Biochemist: The target is the iron-only hydrogenase system regulator from Bacillota, and the chain we have may be only one domain of it. The binder is a minibinder of 89 residues. What does the site look like, and how far can we trust what we say about it?
Target sequence: MDGKYCQVVIVELPQREEQAPKVQDVFTKYGTCILTRQGVHDLNNNMGVITLSVRAEDEYMDEFSKELSAIPGVRVNVVKTGCY
Starting binder sequence: DPIVIFNEKLENVTLTVVKADGIYTAILDVNGKPVYIEKSSLKDILKALKKEFKRLKKYAKKNGDSDLLFIAKEQYSDARMFLENIEKQ

Modelled complex:
């Protein structure tokens, strides 16, 4: 039982203008575990993708991803990586 | 080892923050013209970014560039919130 997982969180905002403030609020709430952030946004097509590197317990990741996914239209994918 | 801790491309504006050997470098690129800021703390990076984004917003207003004004406000907000969180860690 190793509690040392790194996660990659991919957040897709297909209605970016409406979704971004809510996504930012969730990032602020769960921000202590976010290590890096990369974002590419296309304002002309009202879309964005944010990729995070996170180190968090499974319970925190479940809550974090649940709150992000609760934002209408936002898609969240979490991939555990080998931080071994 | 250098680590890109923040990178965001919003149309024609890209902000990158790199941490290496206790030094932070922020690169604010507007239309392919980068401004480089190097500081020894995130607190000082945040102060310098506030000034640079204020300058960018003023430039956008002077030129009636409402798209650039929106982009500058958004990118500064995203960067500030993330970097302040990293500073607290």
């Amino acid at each position: 039982m190793d509690g040392k997982y790194c996660q990659v969180v991919i957040v897709e905002l297909p209605q970016r203008e409406e979704q971004a403030p809510k996504v930012q609020d969730v990032f602020t709430k769960y921000g202590t575990c976010i290590l890096t952030r990369q974002g590419v946004h296309d304002l002309n097509n009202n879309m964005g993708v944010i990729t995070l590197s996170v180190r968090a317990e499974d319970e925190y990741m479940d809550e974090f991803s649940k709150e992000l996914s609760a934002i209408p239209g936002v898609r969240v994918n979490v991939v555990k990586t080998g931080c071994y | 080892d250098p680590i890109v801790i923040f990178n965001e491309k919003l149309e024609n504006v890209t902000l990158t923050v790199v941490k290496a050997d206790g030094i932070y470098t922020a690169i604010l690129d507007v239309n392919g013209k980068p401004v480089y800021i190097e500081k020894s703390s995130l607190k000082d990076i945040l102060k310098a970014l506030k000034k640079e984004f204020k300058r960018l917003k003023k430039y956008a207003k002077k030129n009636g560039d409402s798209d650039l004004l929106f982009i500058a406000k958004e990118q500064y907000s995203d960067a500030r919130m993330f970097l302040e969180n990293i500073e607290k860690q």

Structural biologist: The site centers on a target strand, L35 to D42, flanked by helix residues such as R16, Q24 and G31 and by the loop residues I34, L43 and N44. It mixes positive charge, at R16 and R37, with greasy patches at I34, L35 and L43. The binder's first strand pairs with the target strand through backbone hydrogen bonds made by I5, N7 and K9, while its second helix lays F82 over I34 to R37 and sets E74 and D78 against R16 and R37. Structures and outcomes here are all computed, so every statement about binding is a prediction, not a measurement.

Biochemist: Start with E11Y. Binder E11 sits in the loop after strand 1, where its side chain hydrogen-bonds to the backbone of target L43 and N44, although its negative charge is close to D42's. What does tyrosine do?

Structural biologist: E11Y is predicted to bind far worse than the starting design, which remains the baseline. The hydrogen bonds to L43 and N44 are gone, and Y11 only grazes H41 and N44. Relief from the like charge of D42 doesn't rescue it; perhaps the bulky ring is hard to place in this loop.

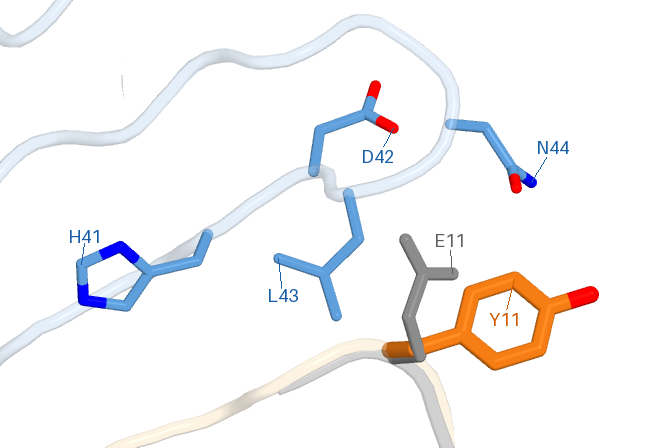
Close-up of E11Y near target H41, D42, L43 and N44, with the old side chain in gray, the new one in orange and the target's residues in blue. Here and below, any dashes link polar atoms that lie close in one sampled model; only those that persist from model to model count as bonds in the text.

Biochemist: Next, F82H/N85Y, both on helix 2. F82 covers target I34, L35, T36 and R37, and N85's side chain hydrogen-bonds to the backbone of G31.

Structural biologist: This pair is predicted to be severely harmful, and the baseline stands. The model can't place either new side chain reliably, so there are no new contacts to interpret. Histidine is more polar than phenylalanine and may suit the greasy part of this patch less well, but with two replacements made together, neither can be blamed alone.

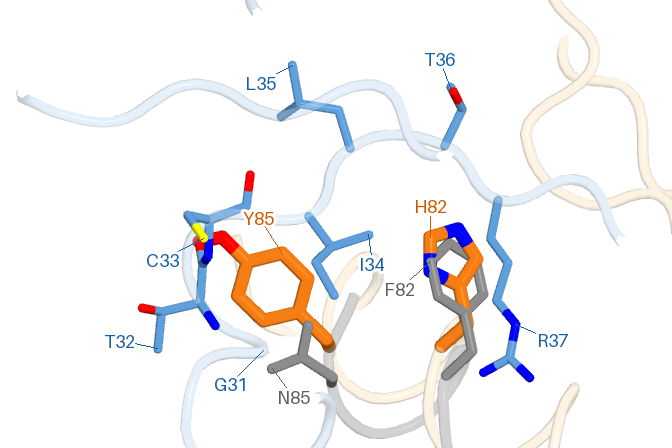
Close-up of F82H/N85Y near target G31, T32, C33, I34, L35, T36 and R37.

Biochemist: Back to the loop with E11F, which offers a ring without tyrosine's hydroxyl. Does that sit better beside L43?

Structural biologist: It is predicted to bind far more weakly than the baseline, which is unchanged. The position of F11 is uncertain in the model, so the glutamate's contacts with L43 and N44 have no dependable substitute. As with tyrosine, the likely problem is a large ring in a tight spot.

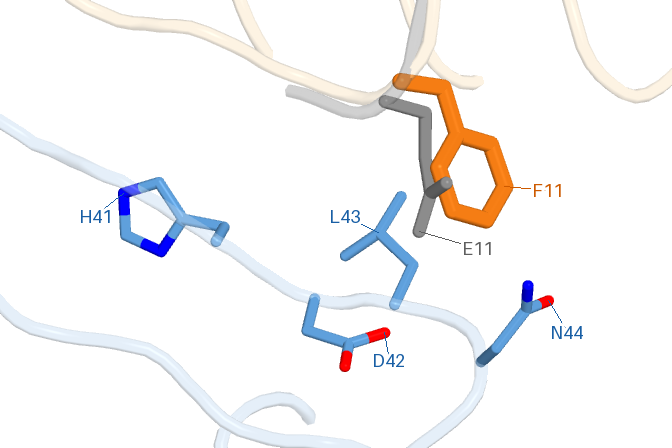
Close-up of E11F near target H41, D42, L43 and N44.

Biochemist: Then F82W, which keeps position 82 aromatic but makes it larger.

Structural biologist: A large loss is predicted here too, and F82 stays in the baseline. W82 still rests on I34 and R37 but leaves L35 and T36 and reaches L52 instead. Elsewhere, I5 loses its backbone hydrogen bond with R37, I86 comes off L35, and Q89 no longer bonds to the backbone of I34. D78 gains a hydrogen bond to Q24. My inference is that tryptophan is too big for the space phenylalanine fills.

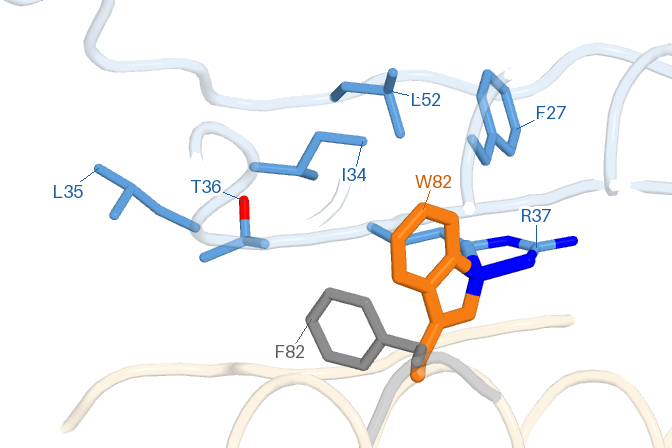
Close-up of F82W near target F27, I34, L35, T36, R37 and L52.

Biochemist: What about E11G/T25R? Glycine strips position 11 of its side chain, and T25 is on strand 3, with no steady contact to the target.

Structural biologist: The variant is predicted to bind about as well as the baseline, so nothing is carried forward. G11 makes only slight contact with H41 and L43, and R25 finds no steady partner. Contacts from E8 to H41, F70 to L43 and Q89 to the G31 backbone also disappear, yet the prediction holds level. Perhaps a small residue is tolerated at 11 where a bulky ring is not, though a hidden contribution from T25R can't be excluded.

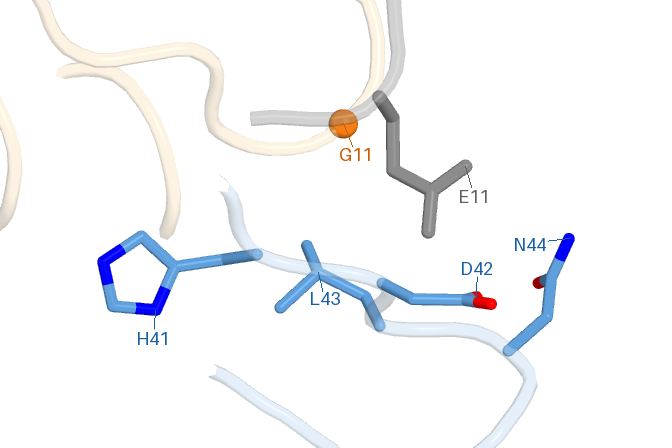
Close-up of E11G near target H41, D42, L43 and N44.

Biochemist: Now I27T/D67E. I27 is on strand 3 and D67 on helix 2, and neither has a steady contact with the target.

Structural biologist: Together they are predicted to be helpful, and I27T/D67E becomes the new baseline. The contacts don't explain why: T27 still touches nothing on the target, E67 only brushes N44, and E8 gives up its contact with G39. The two replacements can't be separated either.

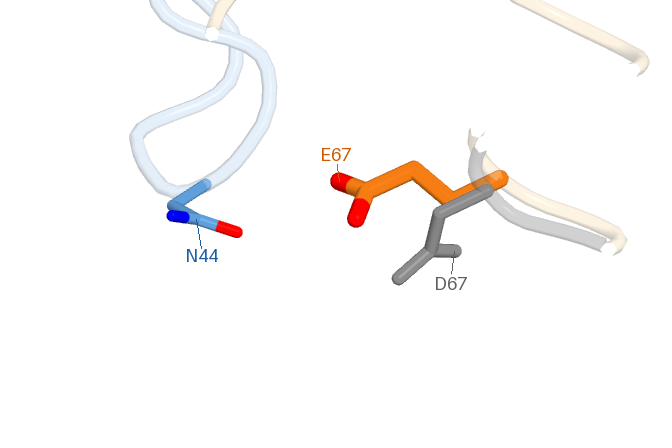
Close-up of D67E near target N44.

Biochemist: With those two in place, take L10Y. L10 is at the end of strand 1, its greasy side chain resting on target H41.

Structural biologist: L10Y is predicted to bind better, and it joins the baseline. Y10 lies against R16, H41 and L43 and adds a hydrogen bond to R16. E8 regains G39 but leaves H41, and N85 loses its bond to the G31 backbone. The likely reason for the gain is that tyrosine offers both a broad aromatic face and a polar hydroxyl, which suits a spot where arginine, histidine and leucine meet.

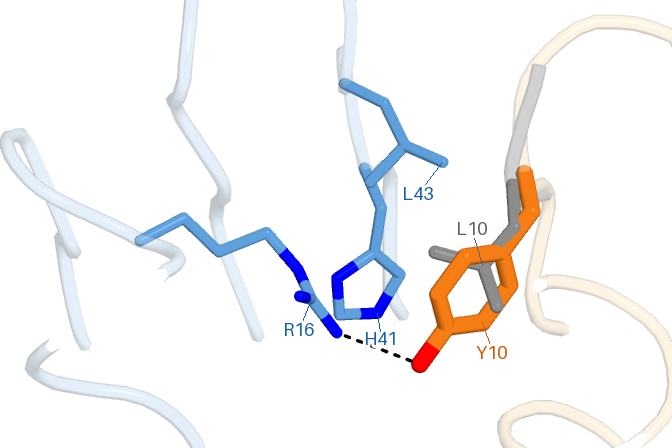
Close-up of L10Y near target R16, H41 and L43.

Biochemist: From that baseline, N12G/D78E. N12 is a loop residue without a steady target contact, and D78, on helix 2, forms a salt bridge with R37. Could a longer acid reach further?

Structural biologist: It does reach further, but the variant is predicted to bind worse, so both original residues stay. E78 keeps R37 and adds a salt bridge with R16, while G12 still has no steady contact. Nothing in the contacts accounts for the loss, and the pair leaves open which replacement is responsible.

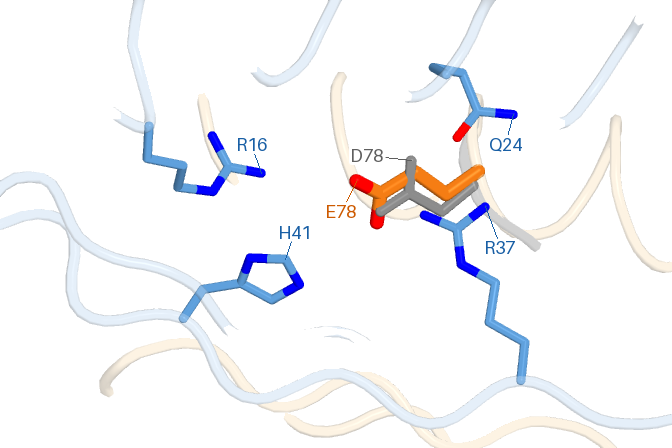
Close-up of D78E near target R16, Q24, R37 and H41.

Biochemist: The opposite swap, then: E8D, a shorter acid on strand 1. E8 has a salt bridge with R37 and lies against R37 and G39.

Structural biologist: E8D is predicted to be harmful, and glutamate is kept. D8 hydrogen-bonds to H41 but loses the salt bridge and its contacts with R37 and G39. N85 recovers its bond to the G31 backbone, which doesn't make up the difference. Aspartate has the same charge on a shorter side chain, so it is probably too short to hold R37 from here.

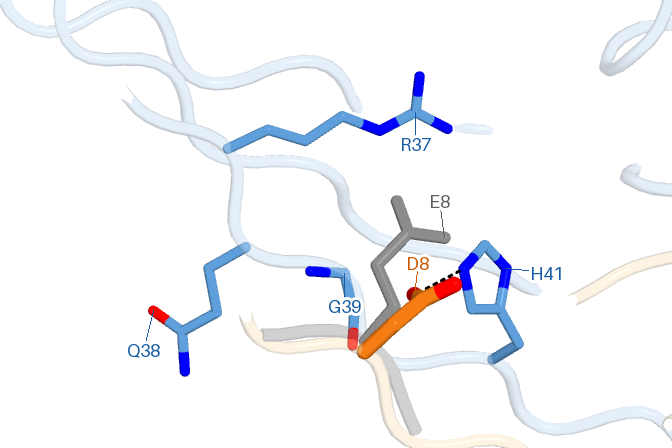
Close-up of E8D near target R37, Q38, G39 and H41.

Biochemist: Its neighbor F6 lies against R37 as well. What does F6I do?

Structural biologist: The variant is predicted to bind more weakly than the baseline, which keeps F6. I6 has only a light touch on R37, although E8 picks up H41. Isoleucine is greasy but smaller and not aromatic, so it likely covers the arginine less well.

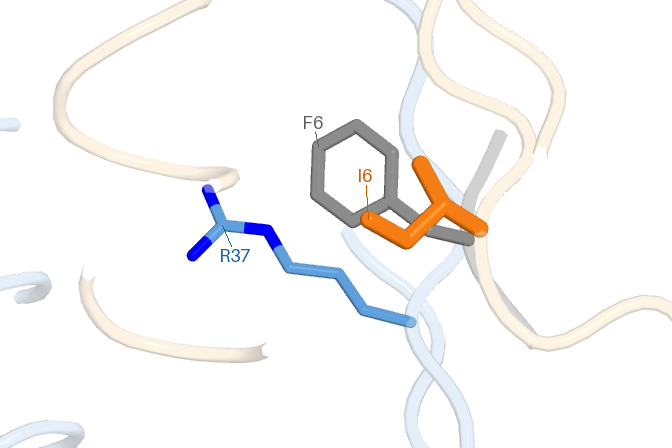
Close-up of F6I near target R37.

Biochemist: Also on strand 1, I3V/K9V. I3 touches T36 lightly, and K9 pairs with G39 and H41 through its backbone.

Structural biologist: This pair is predicted to be harmless, no better and no worse than the baseline, so it isn't adopted. V9 keeps both backbone hydrogen bonds and also rests on V40, while V3 touches T36 as lightly as before. N85 and Q89 each gain a bond to the G31 backbone. The lysine side chain had no listed contact of its own, which may be why losing its charge costs nothing visible.

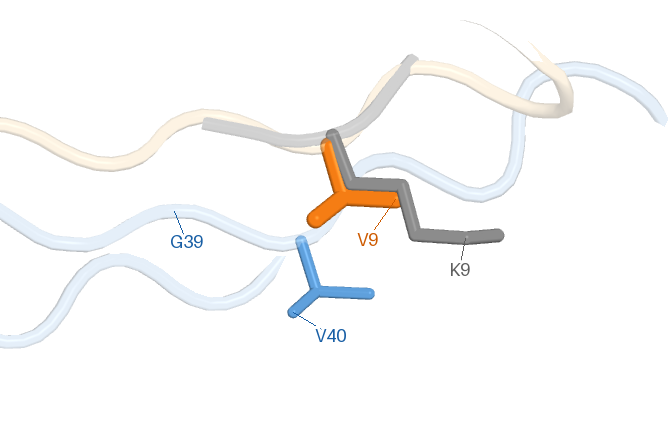
Close-up of K9V near target G39 and V40.

Biochemist: Position 11 again, this time E11P, with Y10 now next door.

Structural biologist: E11P is predicted to bind far worse, and E11 remains in the baseline. P11 just skims H41, the bonds to the L43 and N44 backbone are lost, and Y10 no longer lies against R16. Proline is rigid, so it may disturb the local backbone in a way glycine does not.

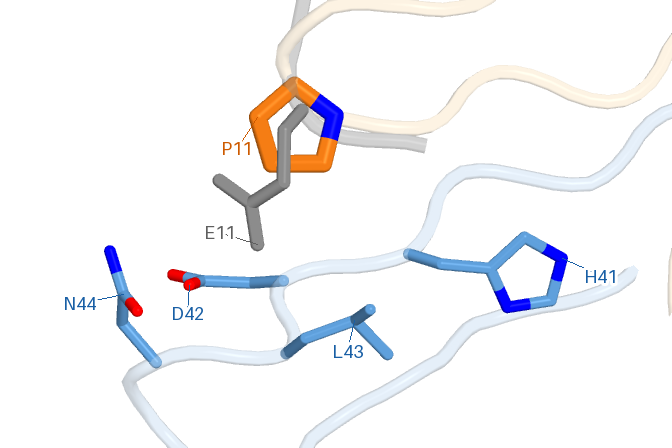
Close-up of E11P near target H41, D42, L43 and N44.

Biochemist: I5V/Q89E spans both ends of the binder. I5 pairs with R37 through its backbone, and Q89's side chain hydrogen-bonds to the backbone of T32 and I34.

Structural biologist: The two together are predicted to bind worse, so neither is taken up. V5 keeps its backbone bond, but E89 loses both of Q89's and only grazes T32 and C33. I86 also comes away from L35, while N85 gains the G31 backbone. The lost bonds at 89 are a plausible cause, since glutamate brings a charge where glutamine was neutral, but I5V may contribute.

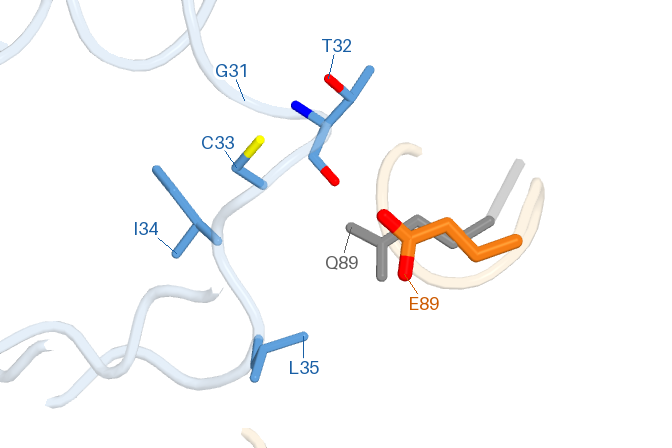
Close-up of Q89E near target G31, T32, C33, I34 and L35.

Biochemist: Then position 5 alone, as I5G.

Structural biologist: On its own, I5G is predicted to be harmful, and I5 stays. G5 keeps the backbone bond with R37 and even adds one with L35, while I86 loses its contact with L35. Since the pairing survives, the cost may come from losing the side chain and making the strand more flexible.

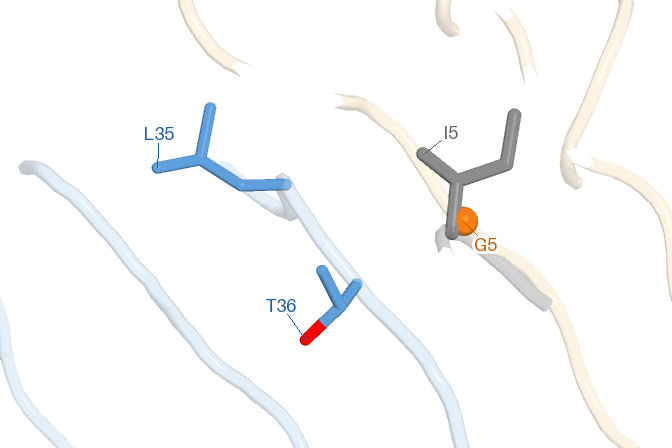
Close-up of I5G near target L35 and T36.

Biochemist: I86 keeps coming up. What happens with I86A, which trims that helix 2 side chain where it meets L35?

Structural biologist: I86A is predicted to make no real difference, and the baseline is left as it was. A86 has no steady target contact, and D78 gains a hydrogen bond to Q24. The contact with L35 therefore seems to add little, perhaps because F82 already covers that residue.

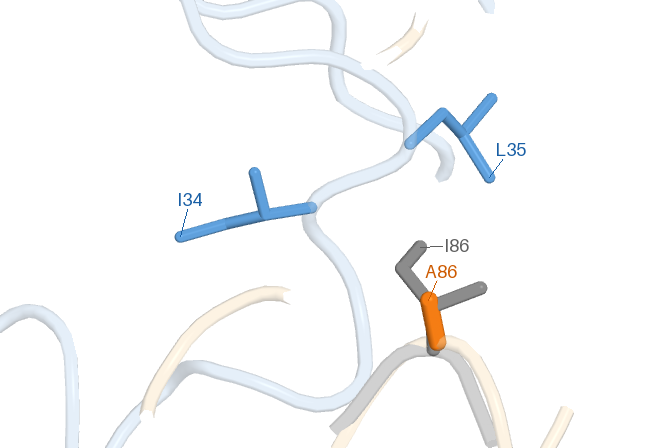
Close-up of I86A near target I34 and L35.

Biochemist: And V4L/N7E, on strand 1? V4 brushes T36, while N7 pairs with R37 and G39 through its backbone and hydrogen-bonds to Q38.

Structural biologist: This variant is predicted to bind worse than the baseline, which keeps V4 and N7. E7 holds on to all those hydrogen bonds but no longer lies against Q38, a contact that L4 takes up instead. The contacts look nearly balanced, so they don't explain the loss, and the two replacements can't be told apart.

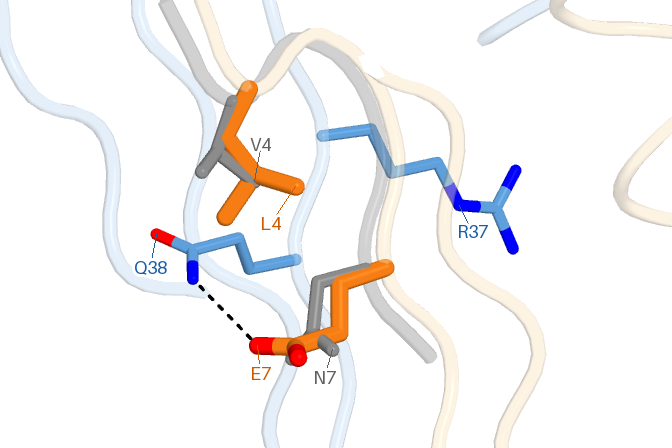
Close-up of V4L/N7E near target R37 and Q38.

Biochemist: So which design is the best overall?

Structural biologist: It is the starting design with L10Y, I27T and D67E, and it is predicted to bind far better than the start.
Final binder sequence: DPIVIFNEKYENVTLTVVKADGIYTATLDVNGKPVYIEKSSLKDILKALKKEFKRLKKYAKKNGDSELLFIAKEQYSDARMFLENIEKQ

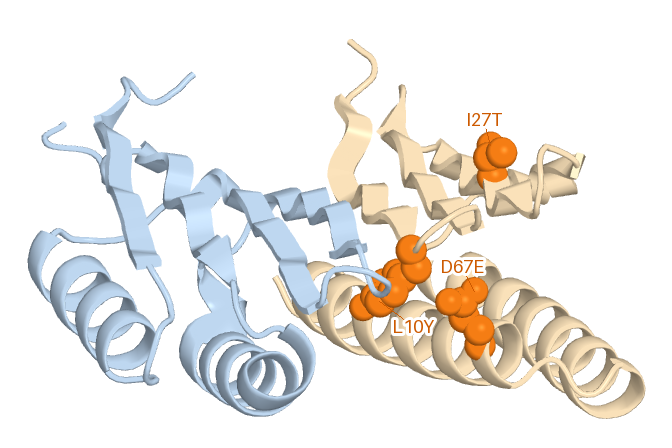
The whole final complex, with the target in pale blue, the binder in pale orange and the side chains that differ from the start as orange spheres.

Biochemist: What does this target want from a binder, then?

Structural biologist: The predictions favor a strand that pairs with L35 to D42, backed by a helix. On the strand, position 10 favors tyrosine, which can meet R16, H41 and L43 together. Position 8 favors glutamate, long enough to reach R37, and position 6 favors phenylalanine over the smaller isoleucine. Position 5 needs a side chain even though its listed bond is made by the backbone, whereas position 9 seems to accept valine as readily as lysine.

On the helix, F82 looks closely matched to I34 through R37: tryptophan is predicted to be much worse, and histidine failed too, though alongside N85Y. Position 86 can shrink to alanine at no predicted cost. Q89 probably earns its place through its bonds to the target backbone, but its only test included I5V.

In the loop, avoid tyrosine, phenylalanine and proline at position 11; glutamate works, and glycine looks tolerable, with the caveat that T25R came with it. Treat N7 and D78 as residues to keep for now, since each was changed only alongside another. I27T/D67E is worth keeping as a pair, for reasons the contacts don't reveal. More contacts on paper did not always mean tighter predicted binding, so a new salt bridge or hydrogen bond is a reason to test a replacement, not to assume it helps.